Editing a nanobody against a PD-(D/E)XK nuclease superfamily protein

Target, a PD-(D/E)XK nuclease superfamily protein from a viral metagenome: MYVNDTGFASVTEILRPFIDDRWFSDEAAERGSAIHSAAAAFLQGLFVPPLKPEWRGYFESFKKWSDIIDEVVLIEERLTDTAIGFTGQADMIIRIKGDEGYSLPDIKTGQSKLDIWMVQSAAYRHLAKTVKGIDTIRGFPVRPKPDGSGVLPVGDYARNYAKDFNDFVSALNCHKRFCKNKKEVANHG

Starting nanobody, numbered sequentially: QVQLQESGGGLVQAGGSLRLSCAASGTDQSILVMGWYRQAPGKERELVASIISGGSTNYADSVKGRFTISRDNAKNTVYLQMNSLKPEDTAVYYCAVGQYIRVGKPPEFEYWGQGTQVTVSS

Predicted complex (target, then binder):
Amino acid sequence: MYVNDTGFASVTEILRPFIDDRWFSDEAAERGSAIHSAAAAFLQGLFVPPLKPEWRGYFESFKKWSDIIDEVVLIEERLTDTAIGFTGQADMIIRIKGDEGYSLPDIKTGQSKLDIWMVQSAAYRHLAKTVKGIDTIRGFPVRPKPDGSGVLPVGDYARNYAKDFNDFVSALNCHKRFCKNKKEVANHG
Amino acid sequence: QVQLQESGGGLVQAGGSLRLSCAASGTDQSILVMGWYRQAPGKERELVASIISGGSTNYADSVKGRFTISRDNAKNTVYLQMNSLKPEDTAVYYCAVGQYIRVGKPPEFEYWGQGTQVTVSS
Repeated sequence: MYVNDTGFASVTEILRPFIDDRWFSDEAAERGSAIHSAAAAFLQGLFVPPLKPEWRGYFESFKKWSDIIDEVVLIEERLTDTAIGFTGQADMIIRIKGDEGYSLPDIKTGQSKLDIWMVQSAAYRHLAKTVKGIDTIRGFPVRPKPDGSGVLPVGDYARNYAKDFNDFVSALNCHKRFCKNKKEVANHG
Repeated sequence: QVQLQESGGGLVQAGGSLRLSCAASGTDQSILVMGWYRQAPGKERELVASIISGGSTNYADSVKGRFTISRDNAKNTVYLQMNSLKPEDTAVYYCAVGQYIRVGKPPEFEYWGQGTQVTVSS
């Protein structure tokens, strides 16, 4: 259960100042939320609520990509590290077919690839380890295409986790010093 | 290796309430799904309710509105609050847990408790 009464800043709130939001819109936020909810329901075998016609392709693309998944071990769970002092909601933790370890994919429906996603992924991987005891071998964005044809390539995300998490801690420290704890504005996934 | 301890069963009159508890121990791994099944004499075991660690719940139609499933992730404990009990709720109730889900399929529960009897008299 998320601890909202004490007011920990979220991963997305902490990293918000470093995101180019020229293309951000209420529609993009609504689309992201709808696709995350549809994906979570689908992974569980639950009823998937109807999507707007223009968004259905994103979900079909996600379903095609999900064929690589062997096991799902976490779905849309808020995780809070009270020692360092931040929270985040991971989309999923999975085992990819053929892998011996777990992966932490995160769904992104935006048009532009953002370098900050590596830092965001490191923060979620830290939460998975410290809160749930789950080691992950990688984190990466899942970028479903709107035409239902599958996901965009994402490059090599098997990079320096330690450097990426250090960058997150730097952002967190700046947030704590210069930004009072504010309500999360939007879930960027 | 996962051990499940149920409690809270018993005899109750129709219209009454019971609260079942089940604590899971003996694993290093996170438990994704926890749930309750029941089996009445001469009938097949049926799912009553399930809940995943992120909070999403699922209920059998026969108990919707009367039963509430919840869990405490820190204690690896699942609860079933059973209100407005009917004689047809009489069964052995089993706690069950699983560590993963296969995509698009109902949870497969890997570990099962010994069961606790619930008897609802008219």

All structures and changes in binding described here are computed predictions, unconfirmed by measurement.

Problem 1. What do p.Gln99Phe and p.Val103Pro do in the nanobody's CDR3 loop?

Solution. Predicted affinity is higher, and this becomes the working design. Val103 rests against target Phe42, Leu43 and Ile69; proline trades Phe42 for target Val72, while nanobody Gly104 gains a backbone hydrogen bond with target Phe42. Position 99 remains peripheral. Proline may steady the loop, but neither edit is tested alone.

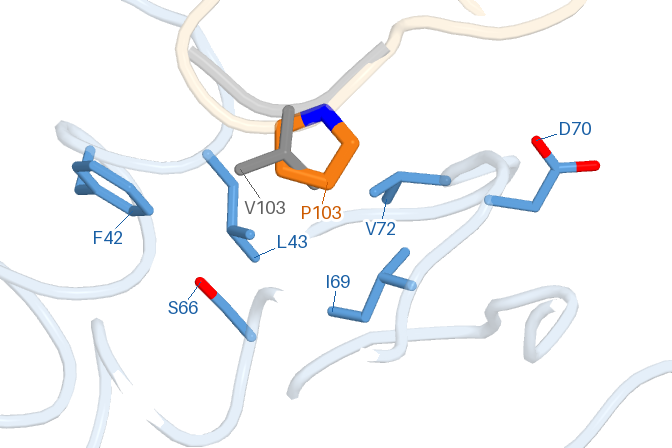
The p.Val103Pro edit, old side chain gray and new orange, with target residues including Phe42, Ile69 and Val72 blue. The close-ups each come from a single predicted structure, whose polar contacts are dashed; some don't hold up in repeat predictions, and the text doesn't count them.

Problem 2. How do p.Ser56Arg in CDR2 and p.Arg102Ile in CDR3 fare?

Solution. The variant ranks far lower and cannot be placed confidently. It gives up Ser56, which hydrogen-bonds to target Gln44, and Arg102, which forms a salt bridge with target Asp70. Either could matter.

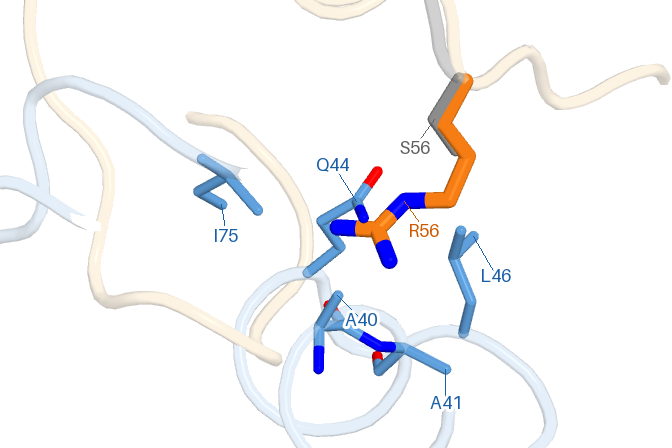
The p.Ser56Arg edit, overlaid on the earlier pose near target Gln44.

Problem 3. What follows from p.Asp28Thr, p.Gln29Lys and p.Leu32Phe in CDR1, with p.Tyr100Gly in CDR3?

Solution. The predicted effect is positive, and all four are kept. Leu32 meets target Val73, whereas the larger Phe32 also covers target Leu74 and Ile75, plausibly burying more hydrophobic surface. Gly100 gives up tyrosine's packing against target Glu71, and nanobody Pro103 loses target Leu43. Positions 28 and 29 make no lasting contact.

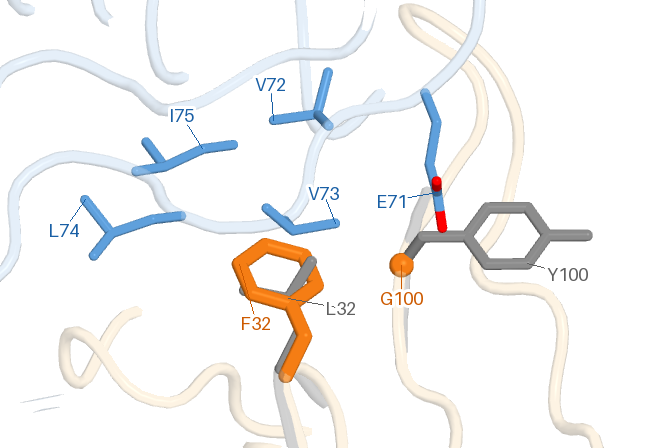
Edits p.Leu32Phe and p.Tyr100Gly beside target Glu71 through Ile75.

Problem 4. What does p.Ser56Asn do alone?

Solution. Predicted affinity is lower, so serine stays. Asparagine lies against target Gln44 but lacks serine's hydrogen bond to it, suggesting that the short hydroxyl side chain fits better here.

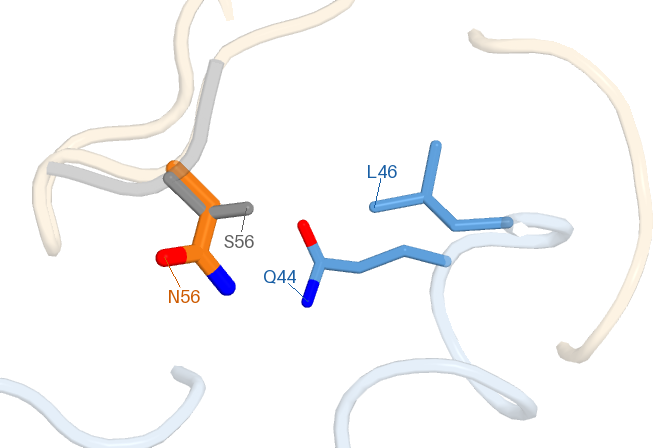
The p.Ser56Asn edit beside target Gln44 and Leu46.

Problem 5. What about p.Ser30Tyr, p.Ser53Asp, p.Gly104Tyr and p.Lys105Gly, spanning all three loops?

Solution. The predicted effect is strongly negative, and no reliable complex emerges. In the working design, Ser30 hydrogen-bonds to target Lys132, Ser53 to target Glu77, and Gly104 to the backbone of target Phe42 and Leu43; Lys105 is marginal. Aspartate might repel the glutamate, and the tyrosines might crowd their sites.

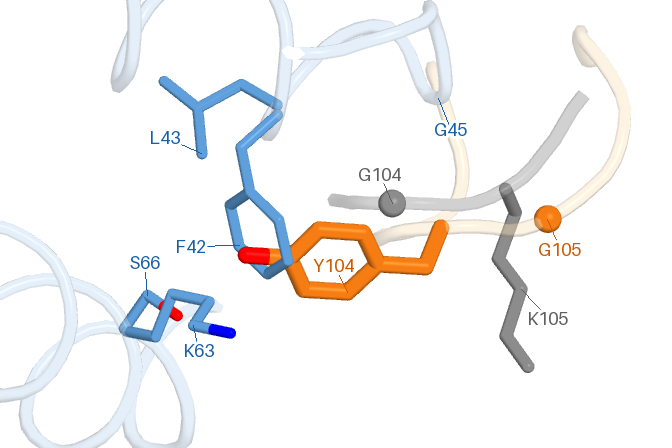
Edits p.Gly104Tyr and p.Lys105Gly, overlaid on the earlier pose near target Phe42 and Leu43.

Problem 6. Where do p.Gly54His and p.Pro103Glu rank?

Solution. They rank far lower, with an uncertain pose. Glutamate puts a charge where Pro103 meets the target's hydrophobic Ile69 and Val72, which is probably costly. Histidine also adds bulk where Gly54 skims target Ile75 through Glu77.

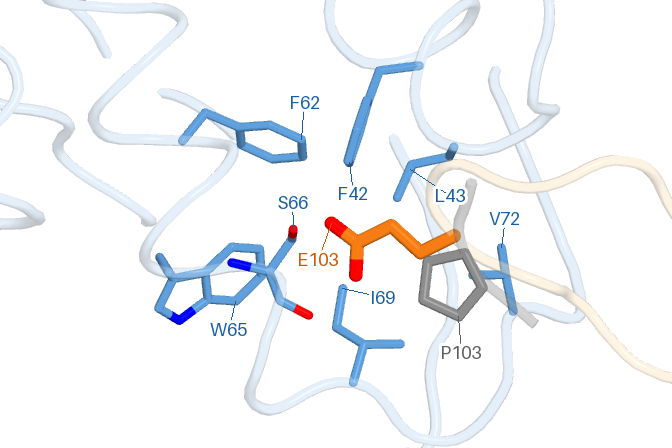
The p.Pro103Glu edit, overlaid on the earlier pose near target Ile69 and Val72.

Problem 7. What happens with p.Phe32Val and p.Ser56His?

Solution. Predicted affinity is much lower. Val32 keeps target Val73 but no longer reaches target Leu74 or Ile75. His56 lies against target Gln44 and hydrogen-bonds to target Glu76 instead, which apparently does not compensate.

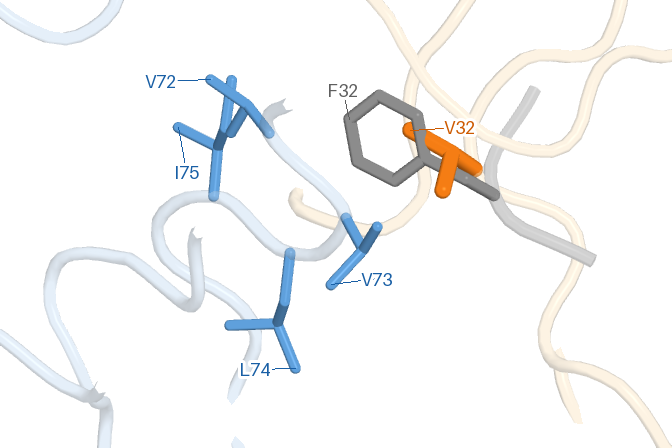
The p.Phe32Val edit beside target Val73, Leu74 and Ile75.

Problem 8. How do p.Phe32Gly and p.Ile101Thr compare with the working design?

Solution. The pair ranks far lower, without a dependable pose. Glycine removes the ring covering target Val73 through Ile75. Threonine adds polarity where Ile101 contacts target Gln44 and pairs with the backbone of target Val72. Lost nonpolar packing is a plausible cause.

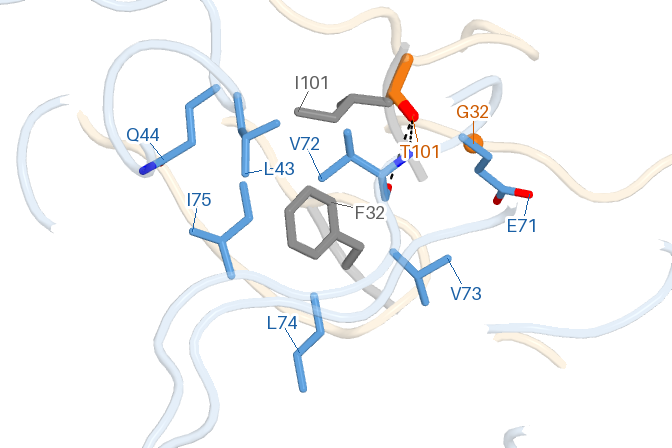
Edits p.Ile101Thr and p.Phe32Gly near target Gln44 and Val72 through Ile75.

Problem 9. What is the effect of p.Ser30Tyr, p.Ile52Asn, p.Ser53Lys and p.Ser56Gly?

Solution. The predicted effect is strongly negative, and the new contacts are unresolved. The serines that hydrogen-bond to target Lys132, Glu77 and Gln44 all disappear, as does the isoleucine resting on target Gln44 and Ile75. These losses cannot be separated.

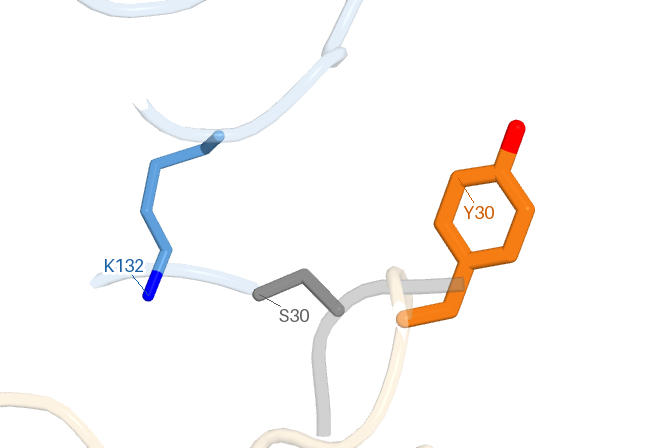
The p.Ser30Tyr edit, overlaid on the earlier pose near target Lys132.

Problem 10. What does p.Gly98Ala do at the base of CDR3?

Solution. It ranks higher and joins the working design. Neither residue contacts the target steadily, and nanobody Ile101 loses its packing against target Gln44, so contacts do not explain the gain. Alanine may restrict the loop's flexibility.

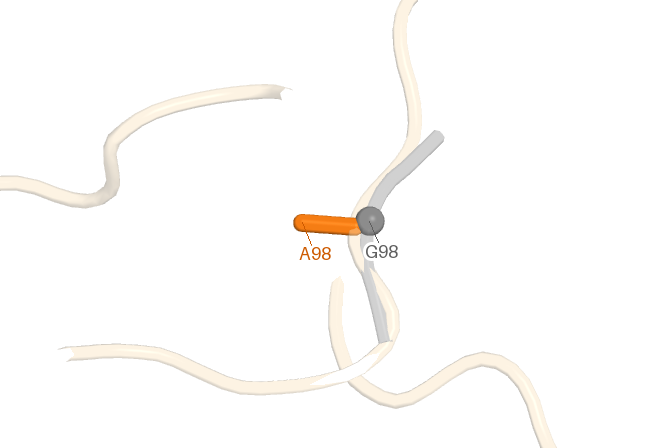
The p.Gly98Ala edit, with no target residue close enough to draw.

Problem 11. How do p.Phe32Tyr, p.Ser53Thr, p.Gly100Ser and p.Ile101Val fare?

Solution. Predicted affinity is much lower. Tyr32 and Val101 preserve their predecessors' contacts, Thr53 hydrogen-bonds to target Lys132 as well as Glu77, and Ser100 settles against target Glu71. Nanobody Ile52 loses target Ile75, but the contacts do not clearly account for so large a drop.

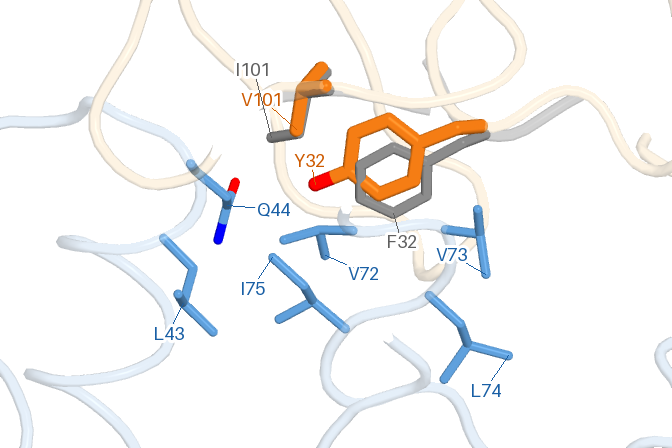
Edits p.Phe32Tyr and p.Ile101Val beside target Val72 through Ile75.

Problem 12. What comes of p.Ile52Asn, p.Gly54Lys, p.Phe99Ile and p.Gly100Ile?

Solution. This variant ranks far lower and has no trustworthy placement. Polar asparagine replaces the isoleucine lying against target Gln44 and Ile75. The other three positions only graze the target beforehand, and the two glycine sites may lack room for these side chains.

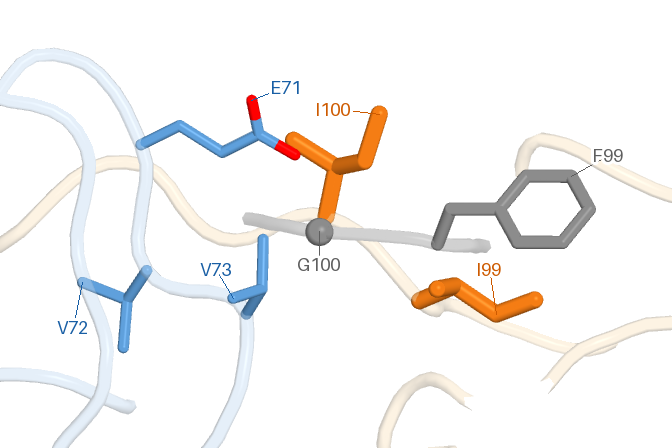
Edits p.Gly100Ile and p.Phe99Ile beside target Glu71, Val72 and Val73.

Problem 13. What about p.Ser53Arg, p.Ser56Asn and p.Asn58Met in CDR2, with p.Pro107Thr in CDR3?

Solution. The predicted effect is strongly negative. Arg53 forms a salt bridge with target Glu77 but approaches the positively charged target Lys132, which loses its hydrogen bond to nanobody Ser30. Repulsion may offset the new attraction. Asn56 does hydrogen-bond to target Gln44 this time, Met58 retains contact with target Leu46, and Thr107 makes no steady contact.

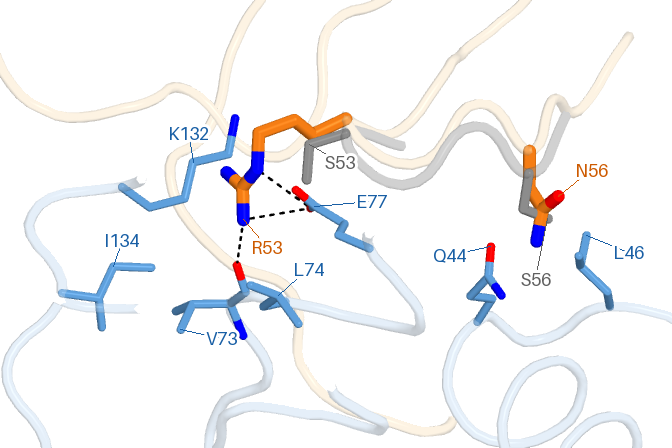
Edits p.Ser53Arg and p.Ser56Asn near target Gln44, Glu77 and Lys132.

Problem 14. Where do p.Ser53His and p.Gly104Trp rank?

Solution. Together they rank far lower, leaving the pose in doubt. Histidine replaces the hydroxyl bonded to target Glu77, while tryptophan may obstruct the close backbone approach to target Phe42 and Leu43.

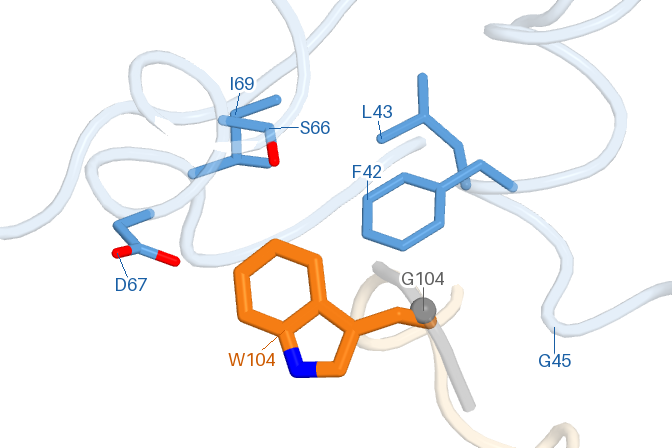
The p.Gly104Trp edit near target Phe42 and Leu43.

Problem 15. What does p.Gly54Leu do alone?

Solution. Predicted affinity is much lower, with no convincing pose. Although Gly54 only brushes target Ile75, Glu76 and Glu77, replacing it is enough to cause the drop. The site may lack space, or CDR2 may need a backbone shape that favors glycine.

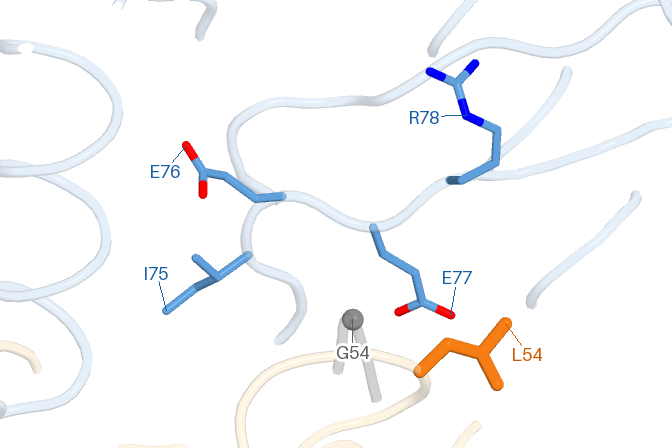
The p.Gly54Leu edit beside target Ile75 through Arg78.

Problem 16. What follows from p.Phe32Ile, p.Asn58Val, p.Gly100Asp and p.Gly104Leu?

Solution. The set ranks far lower and cannot be positioned reliably. It removes the Phe32 ring and changes the partner of target Leu46. Asp100 might repel target Glu71, and Leu104 might disturb backbone bonding to target Phe42 and Leu43.

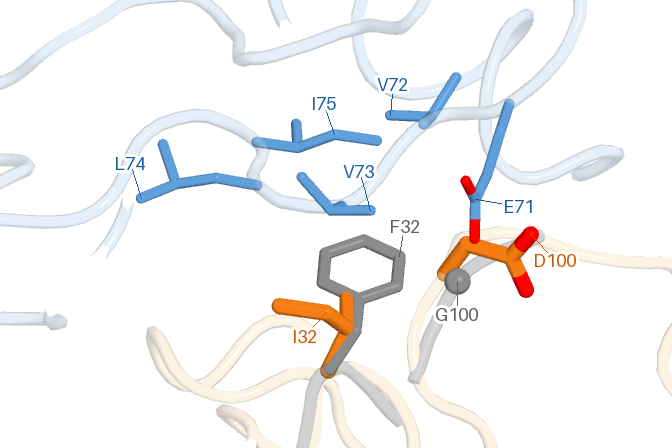
Edits p.Phe32Ile and p.Gly100Asp, overlaid on the earlier pose near target Glu71 through Ile75.

The best design is the working design from trial 10, with a confidently modelled interface and much higher predicted affinity than the start. It carries p.Asp28Thr, p.Gln29Lys, p.Leu32Phe, p.Gly98Ala, p.Gln99Phe, p.Tyr100Gly and p.Val103Pro.

Final nanobody: QVQLQESGGGLVQAGGSLRLSCAASGTTKSIFVMGWYRQAPGKERELVASIISGGSTNYADSVKGRFTISRDNAKNTVYLQMNSLKPEDTAVYYCAVAFGIRPGKPPEFEYWGQGTQVTVSS

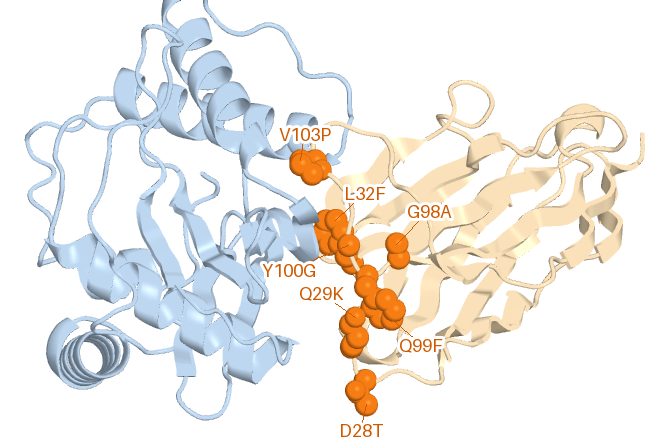
The final complex, target pale blue and nanobody pale orange, with side chains that differ from the start as orange spheres.

The predictions favor a binder that covers the target's hydrophobic residues: Phe32 on target Val73 through Ile75, Ile52 on target Ile75, and Pro103 on target Ile69 and Val72. Backbone hydrogen bonds join nanobody Ile101 to target Val72, and nanobody Gly104 to target Phe42 and Leu43. Small hydroxyl side chains at nanobody positions 30, 53 and 56 suit target Lys132, Glu77 and Gln44, respectively.

Single edits support nanobody Gly54, Ser56 and Ala98; the other preferences are inferred from combined edits. On that evidence, the predictions favor avoiding bulk at binder positions 54 and 104, charge at 53 and 103, and smaller side chains at 32.